Q: The surface this nanobody covers is made of strands and loops near the target's N-terminus, together with neighbouring stretches of helix. The target is a DUF1840 domain-containing protein from Pseudomonadota.

Target sequence: MLYKFKSKAAADLIMLEPQGRQILEIIGKTPGSNGIVTAAQIPGAISALEAAVAASEAQPPAQEGKEAEDEDDQGNRAESVKLRQRAAPFIDMLRKSAAEQADVVWGV

Starting nanobody: EVQLVESGGGLVQPGRSLTLSCAASGFIVSLNIVGWYRQAPGKQRELVAAIQFDDTEYADSVKGRFTISRDNAKNSIYLQMNSLRPEDTALYYCAAWLNYDNRWYWGQGTQVTVSS

Structure prediction before any mutation:
């Protein structure tokens, strides 16, 4: 199943199920077939997502080897880049929606 | 113009393998959600596998047997189908969701038949 998020302020956003589930859990929503982030909830949702991205990027390197810190440390950096990459389109949708006091919905 | 062209379908025996290919044009595969759907006679079209960035999703019925992959240089996606079963018999579609168009694009489909 794919998630399809909708807002009157933005184009529809489709996500793969595991990534949509992760995003919804971060913002404190129950992952499911439908739901809503109201305009009033958007500032908190953005803050939660930005905090999760920051926490993900602050993880230390997986192993030693200082000469490998630029390229061989890609495991930890790859995971933090993935969360930022996944979250960025949803944060953009939330920001556009907040500017027009629009809700973000899915499953409808 | 957006086009998706599937190939690689055919008749195979149960337990064998098959690779589907989808050549895309008119959009960049790596920047969009792309994947494979299938439809068996009398059934609804269902998602088989999808890829977005480096993330993948699989239908439960194909996990561990099917693998989606992407070749950005060829602007193509593939579906490696291993341990094929009669239940995998369907018309397989390459599909893409283009965000700015707010719609799905579909290929014509390629038939996969798994039979003794």
């Amino acid at each position: 199943m794919l998630y399809k998020f909708k807002s009157k302020a933005a184009a529809d956003l489709i996500m793969l199920e595991p990534q949509g589930r992760q995003i919804l859990e971060i913002i404190g929503k129950t992952p499911g077939s439908n739901g809503i982030v109201t305009a009033a909830q958007i500032p908190g949702a953005i803050s939660a997502l930005e905090a999760a991205v920051a926490a993900s990027e602050a993880q230390p390197p997986a192993q030693e080897g200082k000469e490998a810190e630029d390229e061989d440390d890609q495991g930890n950096r790859a995971e933090s880049v993935k969360l930022r990459q996944r979250a960025a389109p949803f944060i953009d949708m939330l920001r556009k929606s907040a500017a027009e006091q629009a809700d973000v919905v899915w499953g409808v | 113009e957006v086009q998706l062209v599937e190939s690689g379908g055919g008749l195979v025996q149960p337990g064998r393998s098959l690779t589907l290919s989808c050549a895309a044009s008119g959009f960049i595969v790596s920047l969009n959600i792309v994947g494979w759907y299938r439809q068996a006679p009398g059934k609804q079209r269902e998602l088989v596998a999808a890829i977005q960035f480096d993330d993948t999703e699989y239908a439960d019925s194909v996990k561990g047997r099917f693998t989606i992959s992407r070749d950005n240089a060829k602007n193509s996606i593939y579906l490696q189908m291993n341990s094929l079963r009669p239940e995998d018999t369907a018309l397989y579609y390459c599909a893409a969701w283009l965000n700015y168009d707010n719609r799905w694009y579909w290929g014509q489909g390629t038939q996969v038949t798994v039979s003794s």

How is each mutant judged?

A: Against the reference, the best design so far, on which it is built. Every structure and binding outcome here is computed, and none is measured. Numbering runs sequentially along each chain and follows no antibody scheme.

Q: In the binding loop CDR3, Trp97 rests against the target's Lys4 and Ile14. What does phenylalanine in place of Trp97 do?

A: It is predicted to weaken binding, so tryptophan stays. The mutant has no reliable placement on the target, which leaves no new contacts to inspect. The smaller ring may cover too little of this strand surface.

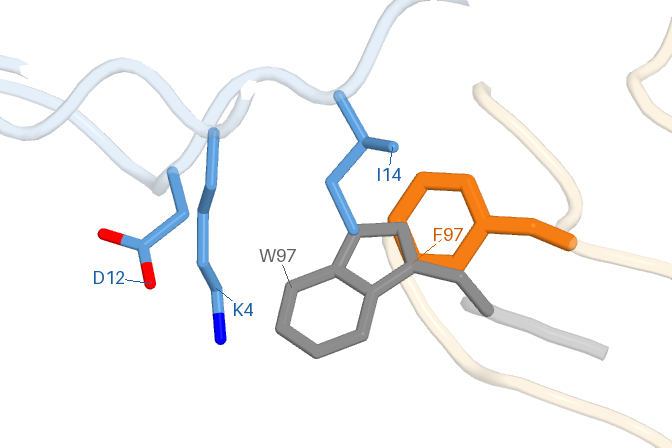
Phenylalanine (orange) in place of Trp97 (gray), with target residues Lys4, Asp12 and Ile14 in blue. These views use one predicted model apiece and draw its polar contacts as dashes; the description keeps to bonds found in a majority of the models.

Q: Glu57 in CDR2 touches target Met1, Leu16, Glu17 and Pro18, and hydrogen-bonds to the backbone of Met1 and the like-charged Glu17. What about aspartate in place of Glu57?

A: That is predicted to be advantageous, and it becomes the reference. Asp57 keeps the Pro18 contact and remains near Glu17, but loses both hydrogen bonds. Meanwhile, binder Gln52 gains bonds to the target backbone at Ile14 and Leu16. The charge is unchanged, so the shorter side chain may simply let CDR2 settle better.

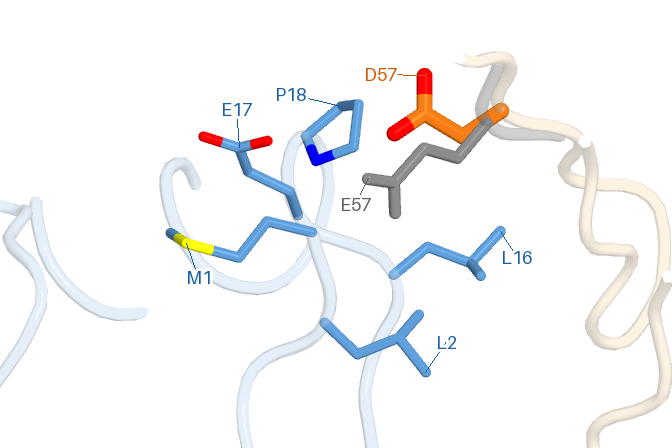
Aspartate in place of Glu57, with target Met1, Leu16, Glu17 and Pro18.

Q: Binder Trp97 now lies against target Lys4, Asp12 and Ile14. How does tyrosine in place of Trp97 fare?

A: The replacement is predicted to be damaging and is dropped. No dependable binding arrangement emerges. Like phenylalanine, tyrosine has one ring, and its hydroxyl apparently cannot substitute for the breadth of tryptophan's two.

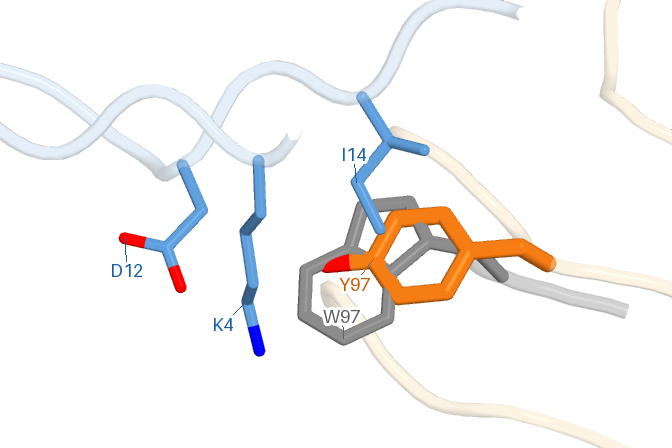
Tyrosine in place of Trp97, with target Lys4, Asp12 and Ile14.

Q: Asn102 in CDR3 hydrogen-bonds to the backbone of target Asp12. What happens with arginine in place of Asn102?

A: Binding is predicted to weaken, so asparagine remains. The mutant's position on the target is uncertain. Arginine could in principle pair with an aspartate, but it may be too long for a spot where a short amide reaches the backbone.

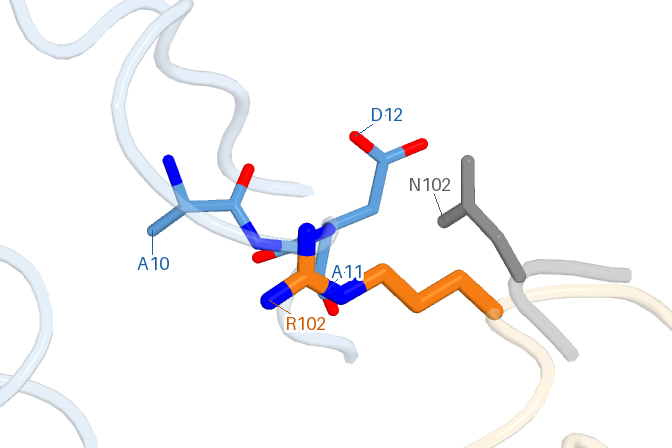
Arginine in place of Asn102, overlaid on the earlier pose, with target Ala10, Ala11 and Asp12.

Q: And arginine in place of Asn99, a CDR3 residue that only grazes target Ala11 and Asp12?

A: This is predicted to strengthen binding and is carried forward alongside Asp57. Arg99 hydrogen-bonds to the backbone of both residues and leans on target Leu13, although binder Gln52 loses its two backbone bonds. Arginine's reach and multiple hydrogen-bond donors probably suit the carbonyls of this target loop.

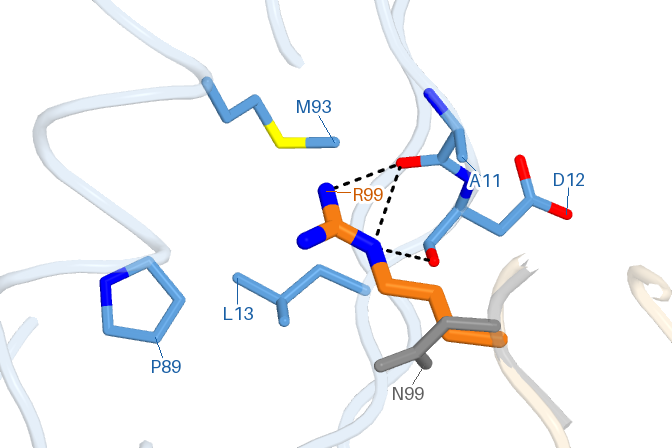
Arginine in place of Asn99, with target Ala11, Asp12 and Leu13.

Q: With those contacts to target Ala11, Asp12 and Leu13 established, what does tyrosine in place of Arg99 do?

A: It is predicted to be damaging, and the reference keeps arginine. Tyrosine touches Ala11 but makes neither backbone bond. Binder Asn102 gains one to Asp12, which seems too little compensation.

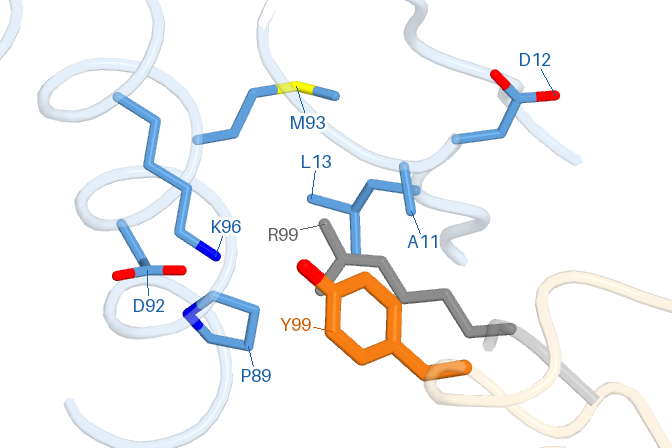
Tyrosine in place of Arg99, with target Ala11, Asp12 and Leu13.

Q: Ile28 in CDR1 has no consistent contact with the target. What about leucine in place of Ile28?

A: The replacement is predicted to be tolerated, with essentially no change, and is not adopted. Leucine makes no lasting contact either. Binder Leu47, in the framework, loses its contact with target Met1, apparently at little cost.

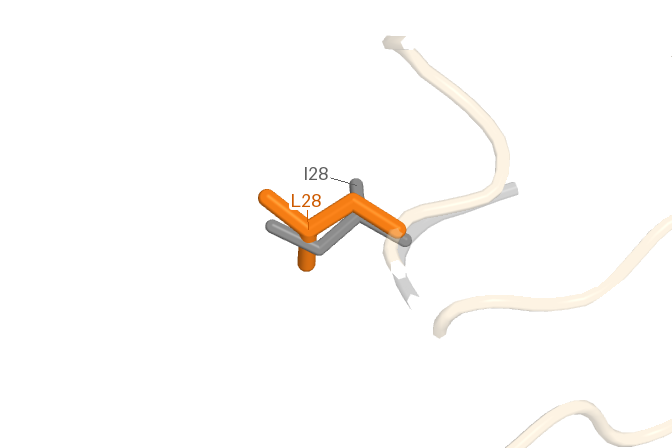
Leucine in place of Ile28, with no target residue near enough to draw.

Q: In the present reference, Trp97 sits against target Asp12 and Ile14. How does phenylalanine in place of Trp97 behave in this setting?

A: Again it is predicted to weaken binding, and it is set aside. Phe97 retains only the Ile14 contact, and binder Arg99 loses its bond to the backbone of target Ala11. This suggests that the larger ring both covers the surface and helps position the rest of CDR3.

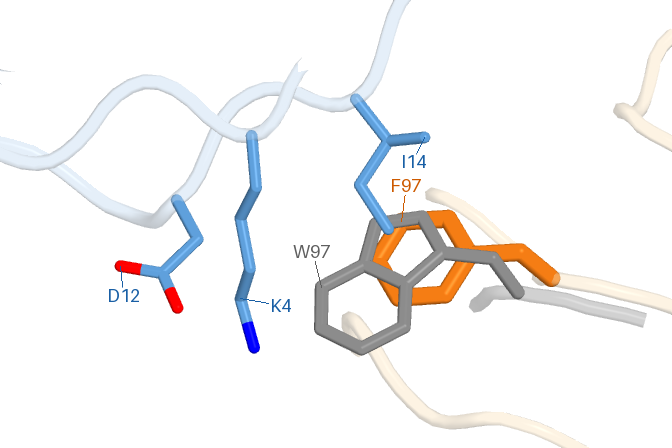
Phenylalanine in place of Trp97, with target Lys4, Asp12 and Ile14.

Q: Asp55 in CDR2 touches target Gln19 and forms a salt bridge with target Arg86. What follows from serine in place of Asp55?

A: A large loss of binding is predicted, so aspartate stays. Serine hydrogen-bonds to Gln19, but the salt bridge is gone. Binder Gln52 regains a backbone bond to target Leu16, and binder Phe53 shifts from target Gln85 to Val81. Neutral hydrogen bonds seem a poor exchange for the charge pair.

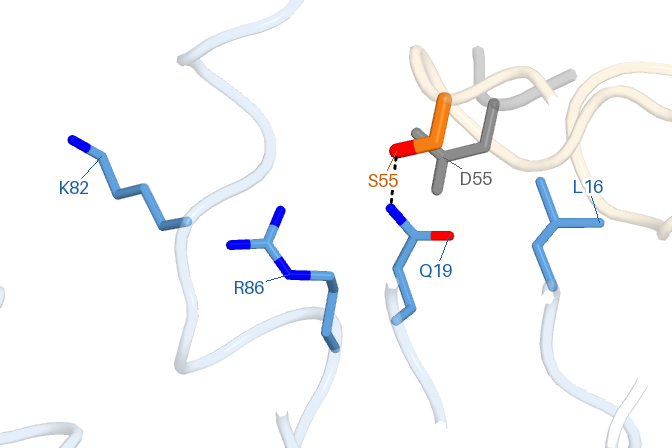
Serine in place of Asp55, with target Gln19, Lys82 and Arg86.

Q: Tyr100 in CDR3 rests on target Ala11. What about isoleucine in place of Tyr100?

A: Predicted binding is about the same, and the reference stands. Isoleucine has no persistent target contact, while binder Asn102 comes to lie against target Asp12. The tyrosine contact may be minor, or the new one may offset its loss.

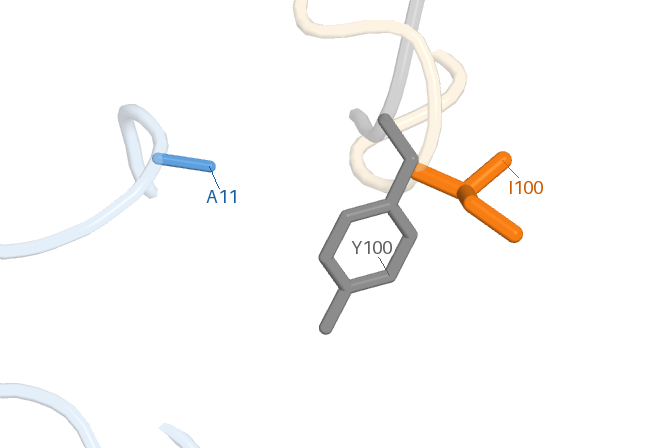
Isoleucine in place of Tyr100, with target Ala11.

Q: Thr56 in CDR2 just brushes target Leu16. What is the effect of arginine in place of Thr56?

A: It is predicted to be tolerated but brings no gain, so threonine is kept. Arginine also just brushes Leu16. Its extra length and charge probably extend into solvent.

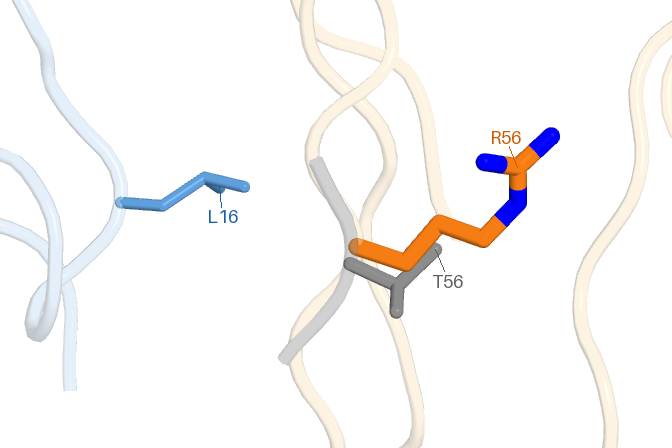
Arginine in place of Thr56, with target Leu16.

Q: Ala50, also in CDR2, likewise has only a glancing contact with target Leu16. What about lysine in place of Ala50?

A: That is predicted to be severely damaging and is discarded. No trustworthy complex is obtained. Alanine may occupy a tight, nonpolar space where a long, charged side chain is costly to bury.

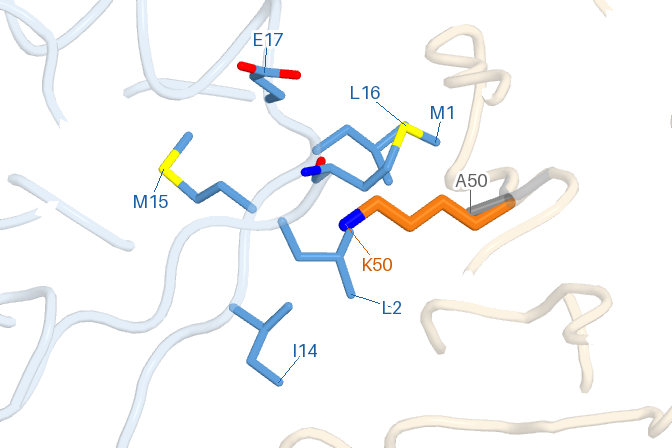
Lysine in place of Ala50, overlaid on the earlier pose, with target Leu2, Ile14 and Leu16.

Q: And tryptophan in place of Ala50, at that same spot beside target Leu16?

A: It too is predicted to weaken binding greatly, leaving alanine in the reference. Trp50 reaches target Leu2 and Leu16, and binder Arg99 gains a salt bridge with target Asp92. However, binder Ile33, Leu47 and Asp57 lose their respective contacts with target Ile14, Leu2 and Pro18. Together with lysine, this suggests that bulk here disrupts the surrounding fit, whatever its chemistry.

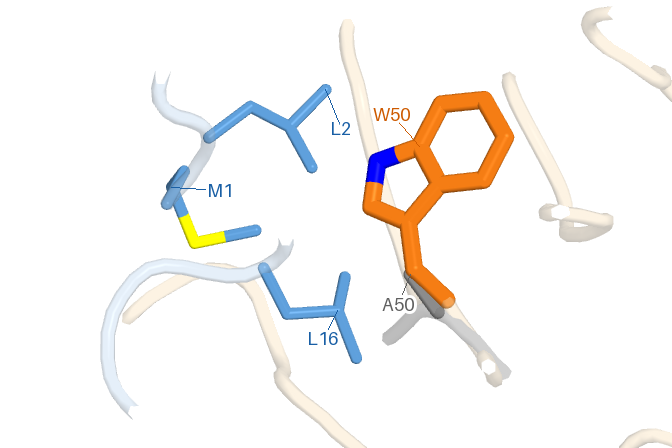
Tryptophan in place of Ala50, with target Met1, Leu2 and Leu16.

Q: Gln52 in CDR2 currently lies against target Leu16. How does tryptophan in place of Gln52 compare?

A: Weaker binding is predicted, and glutamine is retained. Tryptophan touches target Leu16 and Arg86, and binder Asn102 picks up target Asp12. Those added contacts do not explain the loss. Possibly the ring crowds Arg86, or cannot reach the target backbone as glutamine does in some designs.

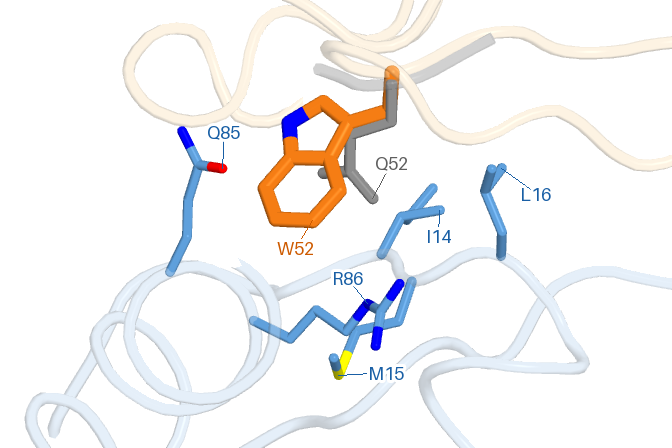
Tryptophan in place of Gln52, with target Ile14, Leu16 and Arg86.

Q: Binder Arg99 bonds to the target backbone at Ala11 and Asp12 and touches Leu13. What does phenylalanine in place of Arg99 do?

A: It is predicted to be highly damaging and is not kept. Phenylalanine merely skims target Ile14, while binder Phe53 loses target Gln85 and binder Trp104 loses Ile14. Neither aromatic replacement reproduces arginine's backbone bonds, which is the likely reason both fall short.

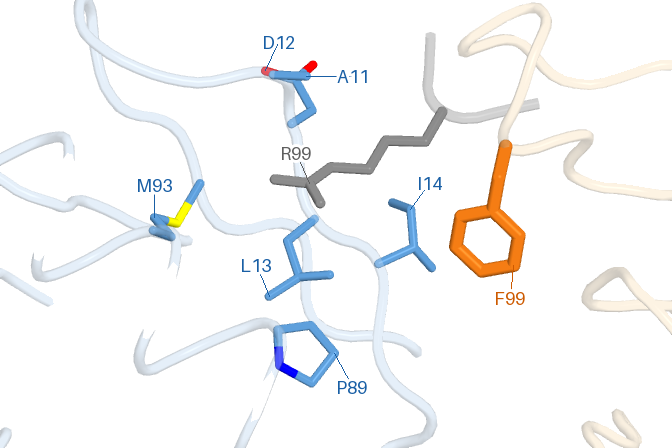
Phenylalanine in place of Arg99, with target Ala11, Asp12, Leu13 and Ile14.

Q: What about tryptophan in place of Asp55, the binder residue that meets target Gln19 and pairs with Arg86?

A: Binding is predicted to weaken sharply, so the reference is unchanged. The mutant cannot be placed with confidence. Bulk may contribute, but since small serine also does badly, the missing negative charge is the simplest shared explanation.

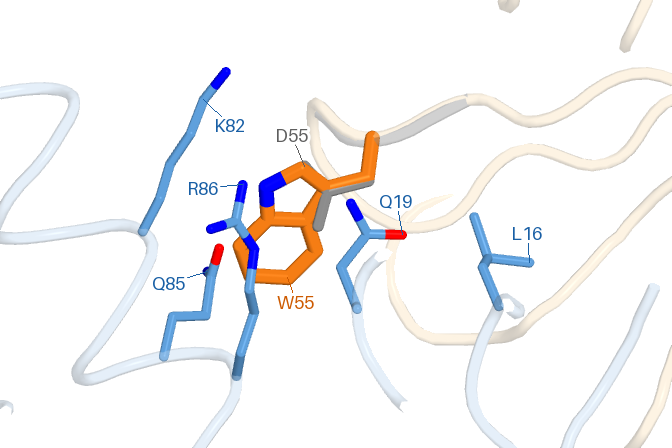
Tryptophan in place of Asp55, overlaid on the earlier pose, with target Gln19, Lys82 and Arg86.

Q: Val29 in CDR1 makes no sustained contact with the target. What happens with serine in place of Val29?

A: The replacement is predicted to strengthen binding greatly, and this mutant becomes the reference. Serine makes no sustained contact itself. Elsewhere, binder Leu31 now meets target Pro89, binder Ile33 reaches target Leu16, and binder Gln52 bonds to the backbone of target Ile14. The effect appears indirect: a smaller, polar residue may let CDR1 take a shape that seats its neighbours better.

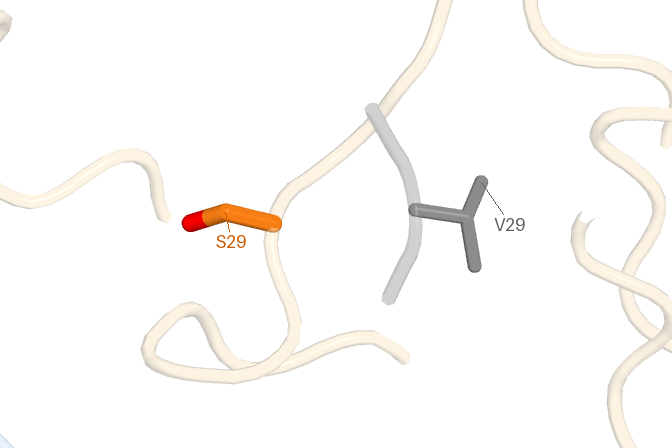
Serine in place of Val29, with the two binders superimposed and no target residue near enough to draw.

Q: Phe53 in CDR2 lies against target Gln85, on a helix. What about threonine in place of Phe53?

A: That is predicted to be very damaging, so phenylalanine stays. Threonine hardly reaches Gln85. Binder Leu31 also loses target Pro89, and binder Arg99 and Tyr100 no longer nestle against target Ala11. The broad ring probably braces the nanobody against the helix in a way that a short, branched side chain cannot.

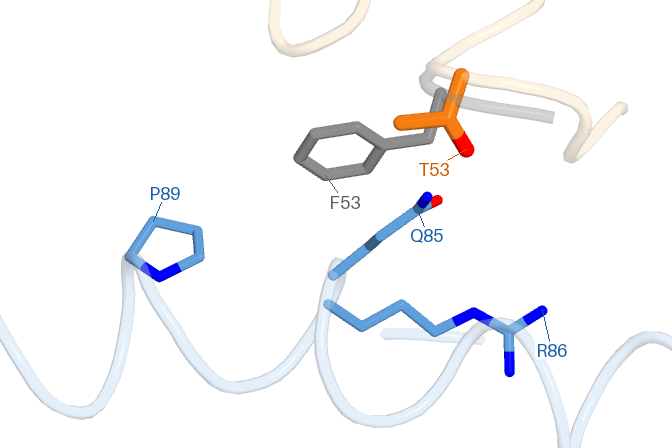
Threonine in place of Phe53, with target Gln85, Arg86 and Pro89.

Q: Which design comes out best overall?

A: The one with serine in place of Val29, aspartate in place of Glu57 and arginine in place of Asn99. It is predicted to bind far better than the starting nanobody, and its interface is modelled with confidence.

Final sequence: EVQLVESGGGLVQPGRSLTLSCAASGFISSLNIVGWYRQAPGKQRELVAAIQFDDTDYADSVKGRFTISRDNAKNSIYLQMNSLRPEDTALYYCAAWLRYDNRWYWGQGTQVTVSS

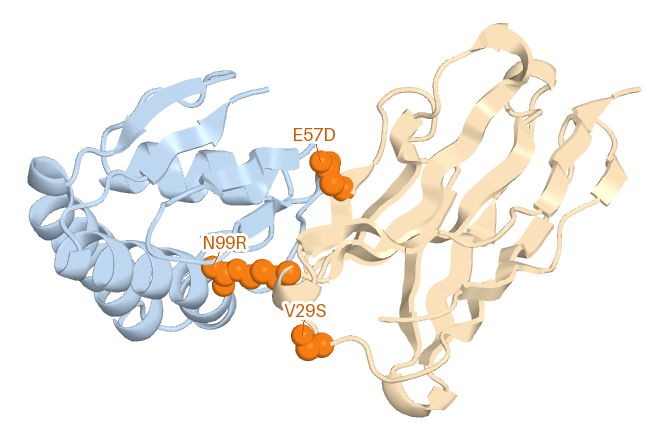
The whole final complex, with the target pale blue, the binder pale orange, and binder Ser29, Asp57 and Arg99 as orange spheres.

Q: So what does this target want from a binder?

A: Along the target's loop and strand from Ala11 to Leu16, the predictions favor backbone hydrogen bonds combined with nonpolar cover. Binder Arg99 and Gln52 supply the bonds, while Trp97 and Ile33 cover target Ile14. Nearby, binder Leu47 and Trp104 rest on target Leu2, though they, like Ile33, go unvaried here.

Against the helices, the predictions favor a negative charge at binder position 55, facing target Arg86, an aromatic ring at 53, against target Gln85, and the shorter acid at 57, beside target Pro18. They also favor keeping binder position 50 small, and serine at 29, which seems to help from outside the interface.

The things to avoid in the binder are bulk at 50, tryptophan at 52, threonine at 53, loss of the charge at 55, a single ring at 97, aromatics at 99 and arginine at 102. Positions 28, 56 and 100 each accept the one replacement tried, with no predicted gain in binding.